The target was a bacterial forkhead-associated protein.

Target sequence: MPKALTLIGISDTRVGQALVVNGRSTLLGSAPTCDIVMHDRMILPRHAELHVTLDRWFVIPLDPSAKVFVNGQPVTTKQRLEAGDLLTLGTVTFKTAIGELQERQVGAALRW

Starting minibinder sequence: SNNDNEVTIEEITIDGITMYGLRYKGKLYGAFLSRKDAEAFVEKNKDLSPEEIIKKAKERFQQ

Structure prediction before any mutation:
């Protein structure tokens, strides 16, 4: 089974939230057409991509001016992400969770 | 009513970290680190359609 990636917000207004990364290639940016839309002042319209290949996750900046850091080190081309890494996109920092996804339903479903 | 119009809360564990994700039509959309926050979010928005609830969950990172 491919390993799943979740971005866990650890800075400011995103504490307590996690972003589930669906799919093999995910576009992140301020443009509304991105898969993950961020309205951070340092996020470009098309800022970065997240890719998974053979259970390895990567972050790829899409512009030389795109601020992308992994564990405080700038990413200029392509960087593999490991579980527990700190990924900074613009001014926002996430902790990465990478591993096999285990699920169970909790609570009653809400219906209309 | 039917299951296609349901948003469910699922406990998910990745890398030993437990989270509470919103599932709709087989996909997970966003996650909360607290079950109470996930339940409160859905309850607060229960008058919206499931599609609108999922849209709001995705927009949490748009500020």
């Amino acid at each position: 089974m491919p390993k799943a990636l979740t971005l866990i917000g650890i800075s400011d207004t995103r504490v307590g939230q996690a972003l589930v990364v669906n799919g093999r290639s995910t576009l992140l940016g301020s443009a509304p057409t991105c898969d993950i839309v961020m309205h951070d002042r340092m996020i470009l319209p098309r800022h970065a991509e997240l890719h998974v290949t053979l259970d390895r996750w990567f972050v790829i900046p899409l512009d030389p001016s795109a601020k992308v850091f992994v564990n405080g080190q700038p990413v200029t081309t392509k960087q593999r992400l490991e579980a527990g890494d700190l990924l900074t996109l613009g001014t926002v920092t996430f902790k990465t969770a990478i591993g096999e996804l285990q699920e169970r339903q909790v609570g009653a479903a809400l219906r209309w | 009513s039917n299951n296609d119009n349901e948003v469910t809360i699922e406990e998910i564990t990745i890398d030993g970290i437990t989270m509470y994700g919103l599932r709709y039509k087989g996909k997970l959309y966003g996650a909360f680190l607290s079950r109470k926050d996930a339940e409160a979010f859905v309850e607060k928005n229960k008058d919206l359609s499931p599609e609108e609830i999922i849209k709001k969950a995705k927009e949490r990172f748009q500020q």

All structures and binding effects described here were computed, and none were measured.

The first mutant carried E10M, and predicted binding improved over the starting design. Glu10, on the binder's first strand, had rested against target Gln105 with its negative charge close to that of target Glu103. Methionine lay along target Glu103, Arg104 and Gln105, so it probably relieved a repulsion while adding packing surface. This mutant became the reference, the design on which further mutations were made and judged.

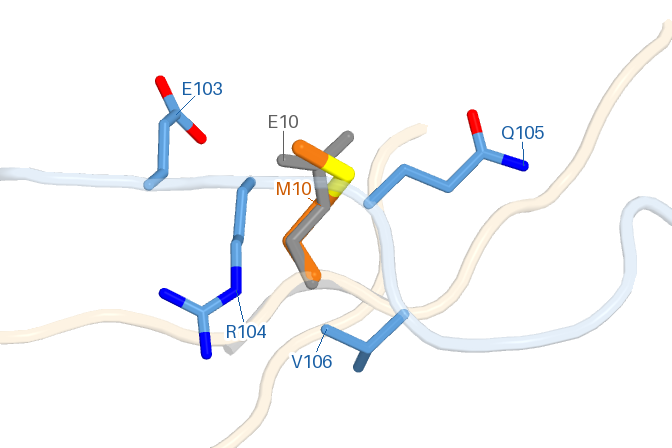
E10M is shown with target Glu103, Arg104 and Gln105, the old side chain in gray, the new one in orange and target residues in blue. Dashes in these pictures mark polar contacts in a single prediction; the description keeps to bonds found in a majority of the models.

With L28N and R60L together, predicted binding moved sharply upward. On the binder's third strand, Leu28 had touched target Val20 and Leu101, whereas the polar Asn28 kept the Val20 contact and hydrogen-bonded to target Glu103 and, through its backbone, Asn22. In the binder's second helix, position 60 exchanged a backbone hydrogen bond to target Gln17 for packing against it. Either mutation could have been responsible, and both were carried forward.

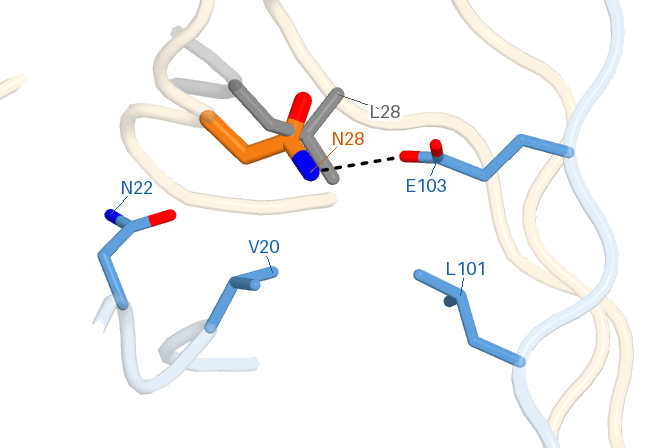
L28N is shown with target Val20, Asn22, Leu101 and Glu103.

Our model suggested that T13I left recognition of the target about the same. Threonine and isoleucine at this first-strand position both made a backbone hydrogen bond with target Gln102. Such bonds do not use the side chain, which may explain the indifference. The reference stood.

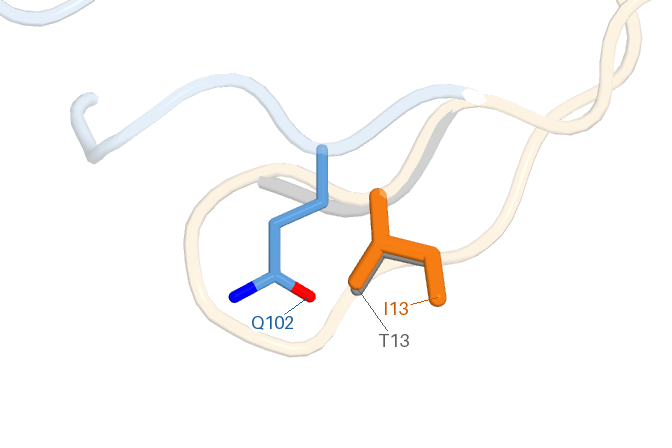
T13I is shown beside target Gln102.

R35K was predicted to have essentially no effect and was not kept. Arg35, in the binder's first helix, leaned on target Val106, and lysine did likewise. Both have a long hydrocarbon stem that can lie against a valine.

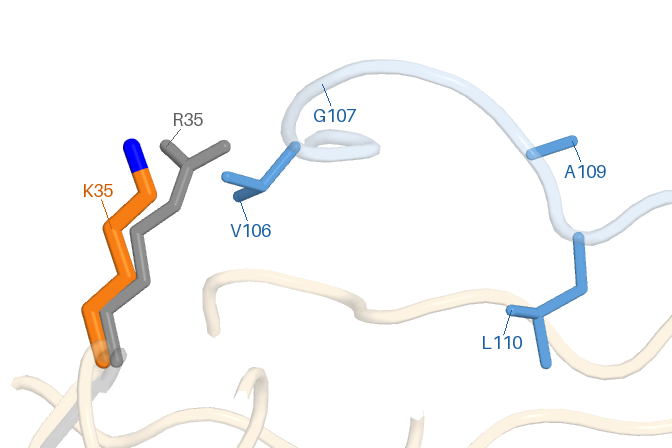
R35K is shown with target Val106, Gly107, Ala109 and Leu110.

The next mutant combined E11R and F32Y, and predicted binding deteriorated greatly. Binder Glu11, on the first strand, had formed a salt bridge with target Arg104. Arginine kept the backbone hydrogen bond there but put two positive charges together, a plausible penalty. On the binder's third strand, Phe32 had only grazed target Gly16, while Tyr32 pressed against target Gln17, and binder Asn28 lost contact with target Val20 and Asn22. The two effects could not be separated, and the pair was dropped.

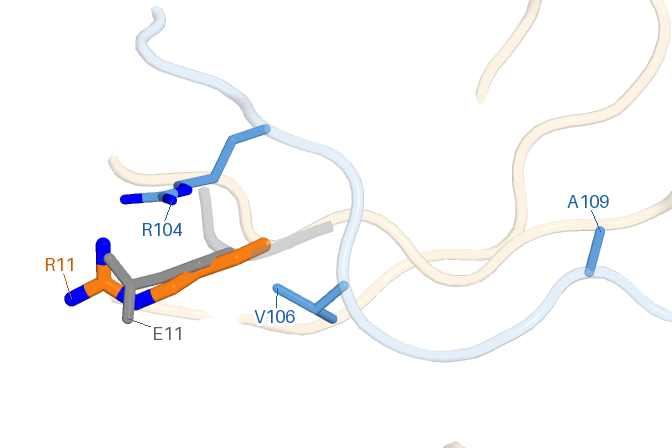
E11R is shown with target Arg104, Val106 and Ala109.

F61M sent predicted binding steeply downward and was rejected. Like Phe61 in the binder's second helix, methionine made a backbone hydrogen bond to target Arg14 and touched target Gln17, and it also reached target Leu19. Nearby, binder Gln63 let go of target Thr13 and Arg14, but the contacts at position 61 itself did not explain so large a loss.

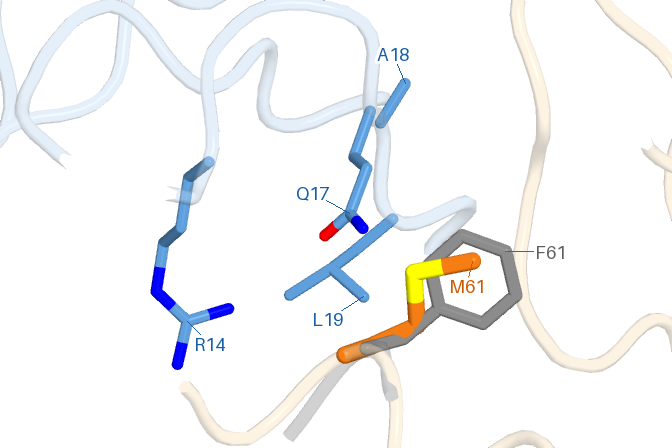
F61M is shown with target Arg14, Gln17, Ala18 and Leu19.

The model suggested that T13I with Q62A enhanced recognition of the target. Binder Ile13 simply kept the backbone bond to target Gln102. In the binder's second helix, Gln62 had lain against target Ile36 and Val37, hydrogen-bonding to the latter's backbone. Alanine touched target Val37 and His39 and made backbone hydrogen bonds with target Arg14 and His39, perhaps because a small side chain let the main chain approach. Since T13I alone had been neutral, Q62A was the likelier contributor. Both entered the reference.

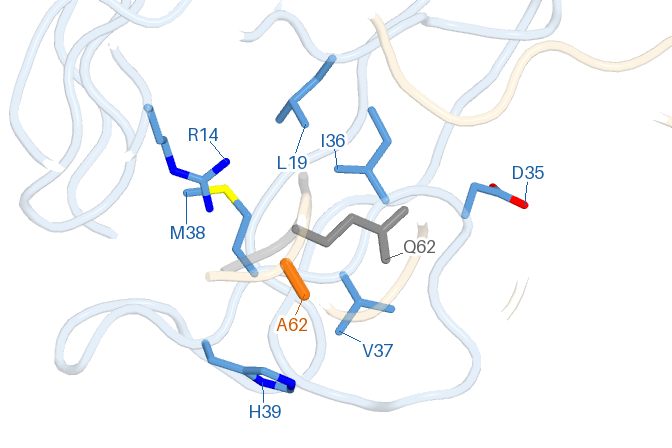
Q62A is shown with target residues including Arg14, Ile36, Val37 and His39.

M19G with L48A was predicted to be unfavorable. Met19, on the binder's second strand, had rested on target Thr6, and glycine gave up that contact. Binder loop position 48 had no lasting target contact as either residue. Lost packing or glycine's poor fit to strands could have mattered, though an effect of L48A on the fold was also possible. Neither was kept.

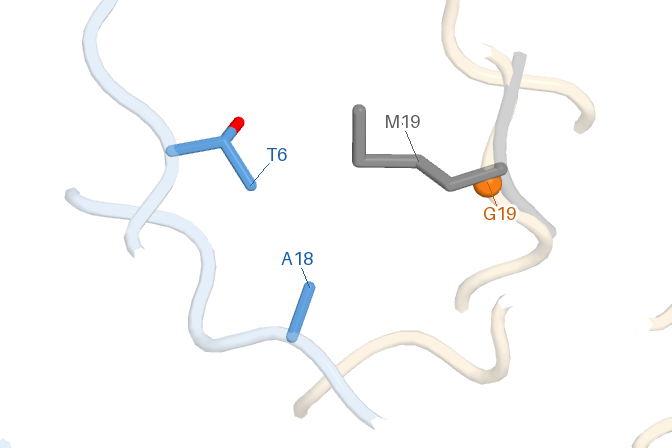
M19G is shown with target Thr6 and Ala18.

F61M was tried on the updated reference, and predicted binding deteriorated severely. Phenylalanine and methionine both made the backbone bond to target Arg14 and touched target Gln17 and Leu19, so the contacts offered no explanation. Binder Phe61 stayed.

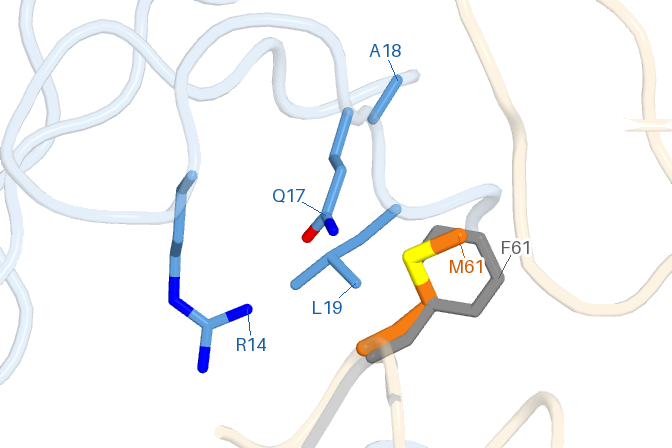
F61M is shown among target Arg14, Gln17, Ala18 and Leu19.

For I12L with F32Y, the direction of predicted binding was downward. Ile12, on the binder's first strand, had only brushed target Leu101, Gln102 and Glu103, while leucine packed against Leu101 and Glu103. Binder Tyr32 skimmed target Gly16, as phenylalanine had, and also Gln17. These contacts did not account for the decline. F32Y had now appeared in two poorer mutants, though never alone, and the pair was discarded.

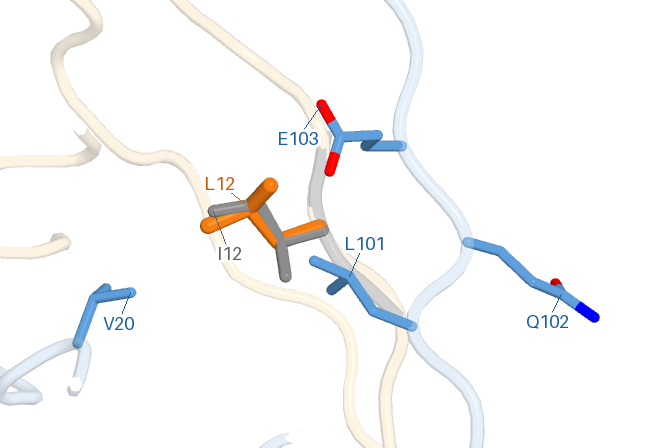
I12L is shown with target Val20, Leu101, Gln102 and Glu103.

Retesting R35K, the model suggested no real change in recognition. Binder Arg35 now both packed against target Val106 and hydrogen-bonded to its backbone, whereas lysine hardly reached it. Those interactions apparently contributed little, and the reference kept its arginine.

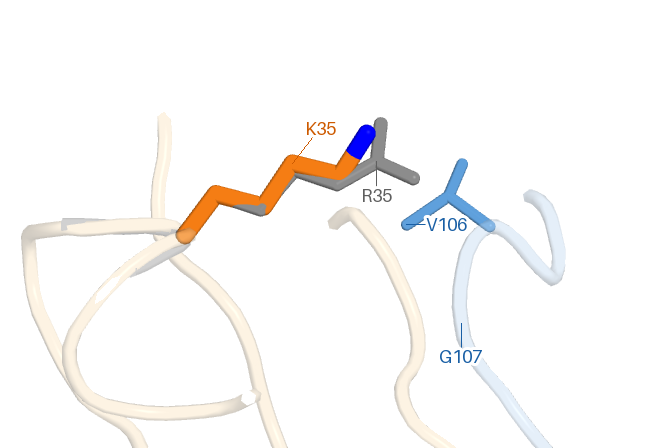
R35K is shown beside target Val106 and Gly107.

E11Y came out neutral in the prediction and was not adopted. Tyrosine lost binder Glu11's salt bridge with target Arg104 but preserved the backbone hydrogen bond to it and the packing against target Arg104 and Val106. A negative charge therefore seemed dispensable here. If E11R had contributed to the earlier loss, repulsion was a likelier cause than the missing salt bridge.

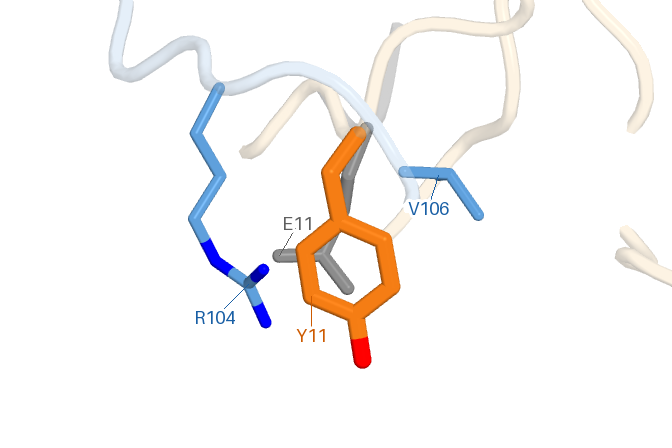
E11Y is shown with target Arg104 and Val106.

With R23Y, predicted binding improved over the reference. Arg23, on the binder's second strand, had formed a salt bridge with target Glu103, which tyrosine replaced with a hydrogen bond. Elsewhere, binder Gln63 gained hydrogen bonds and packing with target Thr13. An uncharged partner evidently sufficed for target Glu103, although the benefit may have been partly indirect. This mutant became the reference.

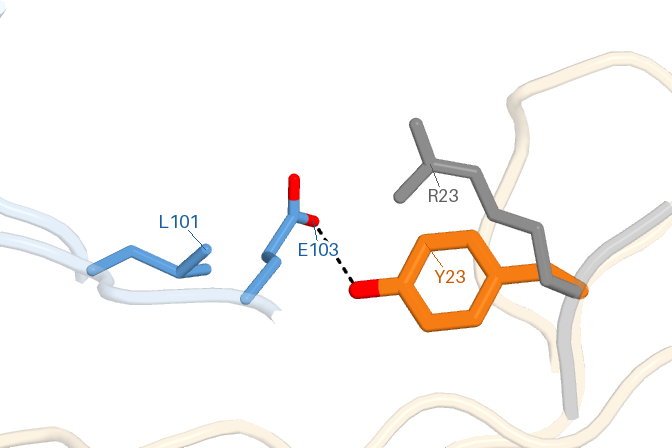
R23Y is shown with target Leu101 and Glu103.

On this reference, F61M moved predicted binding in neither direction. Methionine again preserved the contacts with target Arg14, Gln17 and Leu19, and binder Leu60 picked up packing against target Gln17. The contacts did not clearly explain why a previously costly mutation was now tolerated, but its effect seemed to depend on the surrounding sequence. It was not kept.

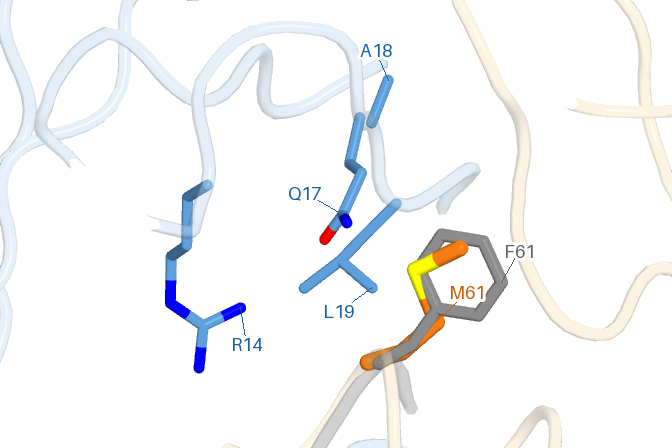
F61M is shown near target Arg14, Gln17, Ala18 and Leu19.

Our model suggested that Y23R with S34M did not appreciably affect recognition. Binder Arg23 restored the salt bridge with target Glu103, while binder Gln63 lost its hydrogen bonds to target Thr13. Binder loop position 34 made no stable target contact before or after. Either S34M offset the reversal or tyrosine's advantage was not robust. The reference was unchanged.

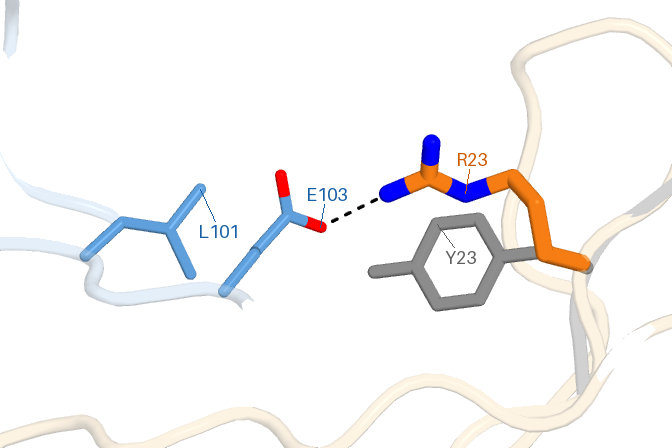
Y23R is shown with target Leu101 and Glu103.

Y23R with A57L was predicted to be strongly unfavorable and was dropped. Binder Arg23 again traded a hydrogen bond for a salt bridge with target Glu103. Position 57, in the binder's second helix, had no lasting target contact as alanine or leucine. The contrast with the previous mutant cast suspicion on A57L, whose larger side chain may have crowded the binder's own fold.

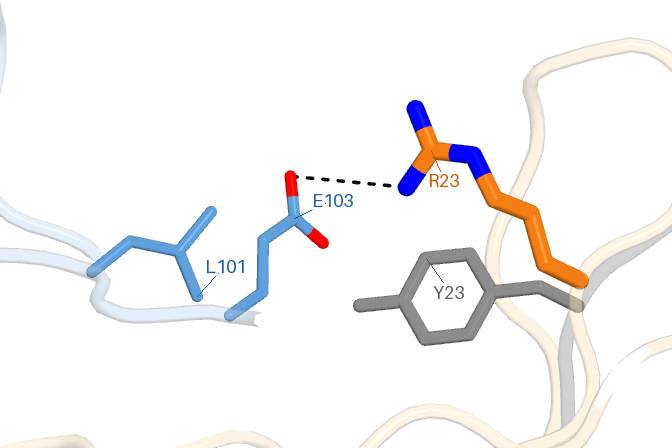
Y23R is shown beside target Leu101 and Glu103.

When G21A was paired with A57L, predicted binding deteriorated. Neither binder position 21, on the second strand, nor position 57 engaged the target before or after, though binder Gln63 lost its bond to the backbone of target Thr13. Added bulk may have disturbed the binder's internal packing, but neither mutation was tested alone. Both were set aside.

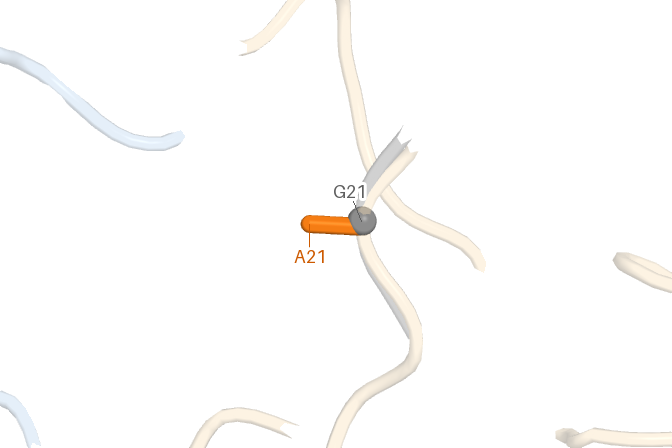
G21A is shown with no target residue close enough to draw.

For N3Q, predicted binding stayed level. Asn3, in the binder's opening loop, had made only glancing contact with target Gln105, and glutamine made none that persisted, so there was probably little to lose. The mutation was not adopted.

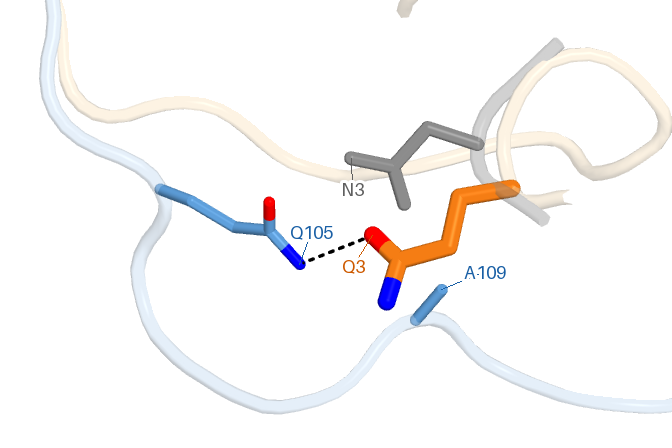
N3Q is shown with target Gln105 and Ala109.

The best design overall was the reference established by R23Y. It carried E10M, T13I, R23Y, L28N, R60L and Q62A, had a confidently modelled interface, and was predicted to bind far better than the starting design.

Final sequence: SNNDNEVTIMEIIIDGITMYGLYYKGKNYGAFLSRKDAEAFVEKNKDLSPEEIIKKAKELFAQ

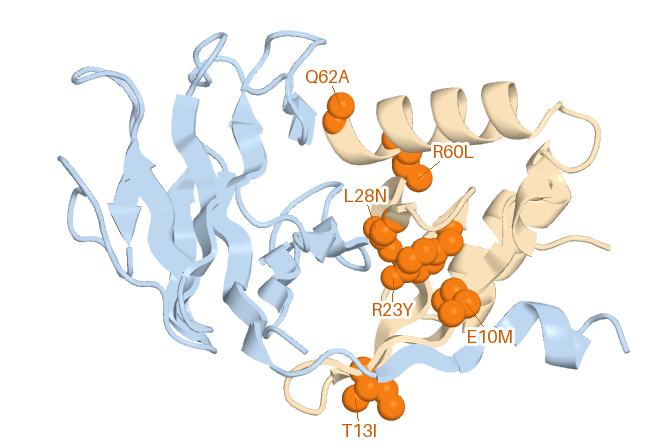
The whole final complex is shown with the target in pale blue, the binder in pale orange and side chains that differ from the start as orange spheres.

The predictions favored a binder whose first strand paired, through the backbone at positions 9, 11 and 13, with the target stretch from Gln102 to Gly107. Along that strand they favored uncharged methionine at 10 beside target Glu103, accepted glutamate or tyrosine at 11, and retained hydrophobic Ile12 and Ile14 against target Leu101. Binder Ala31 and Leu33 supplied further backbone bonds to target Ala18 and Gly16. The favored design also had neutral hydrogen-bonding side chains at binder positions 23 and 28, although Asn28 was only introduced together with Leu60. At the binder's far end, phenylalanine was the dependable choice at 61 against target Gln17 and Leu19, and a small residue at 62 suited target Val37 and His39.

The predictions argued against a negative charge at binder position 10. With less certainty, because these mutations came in pairs, they also disfavored arginine at 11, leucine at 12, glycine at 19, tyrosine at 32 and added bulk at 21 or 57.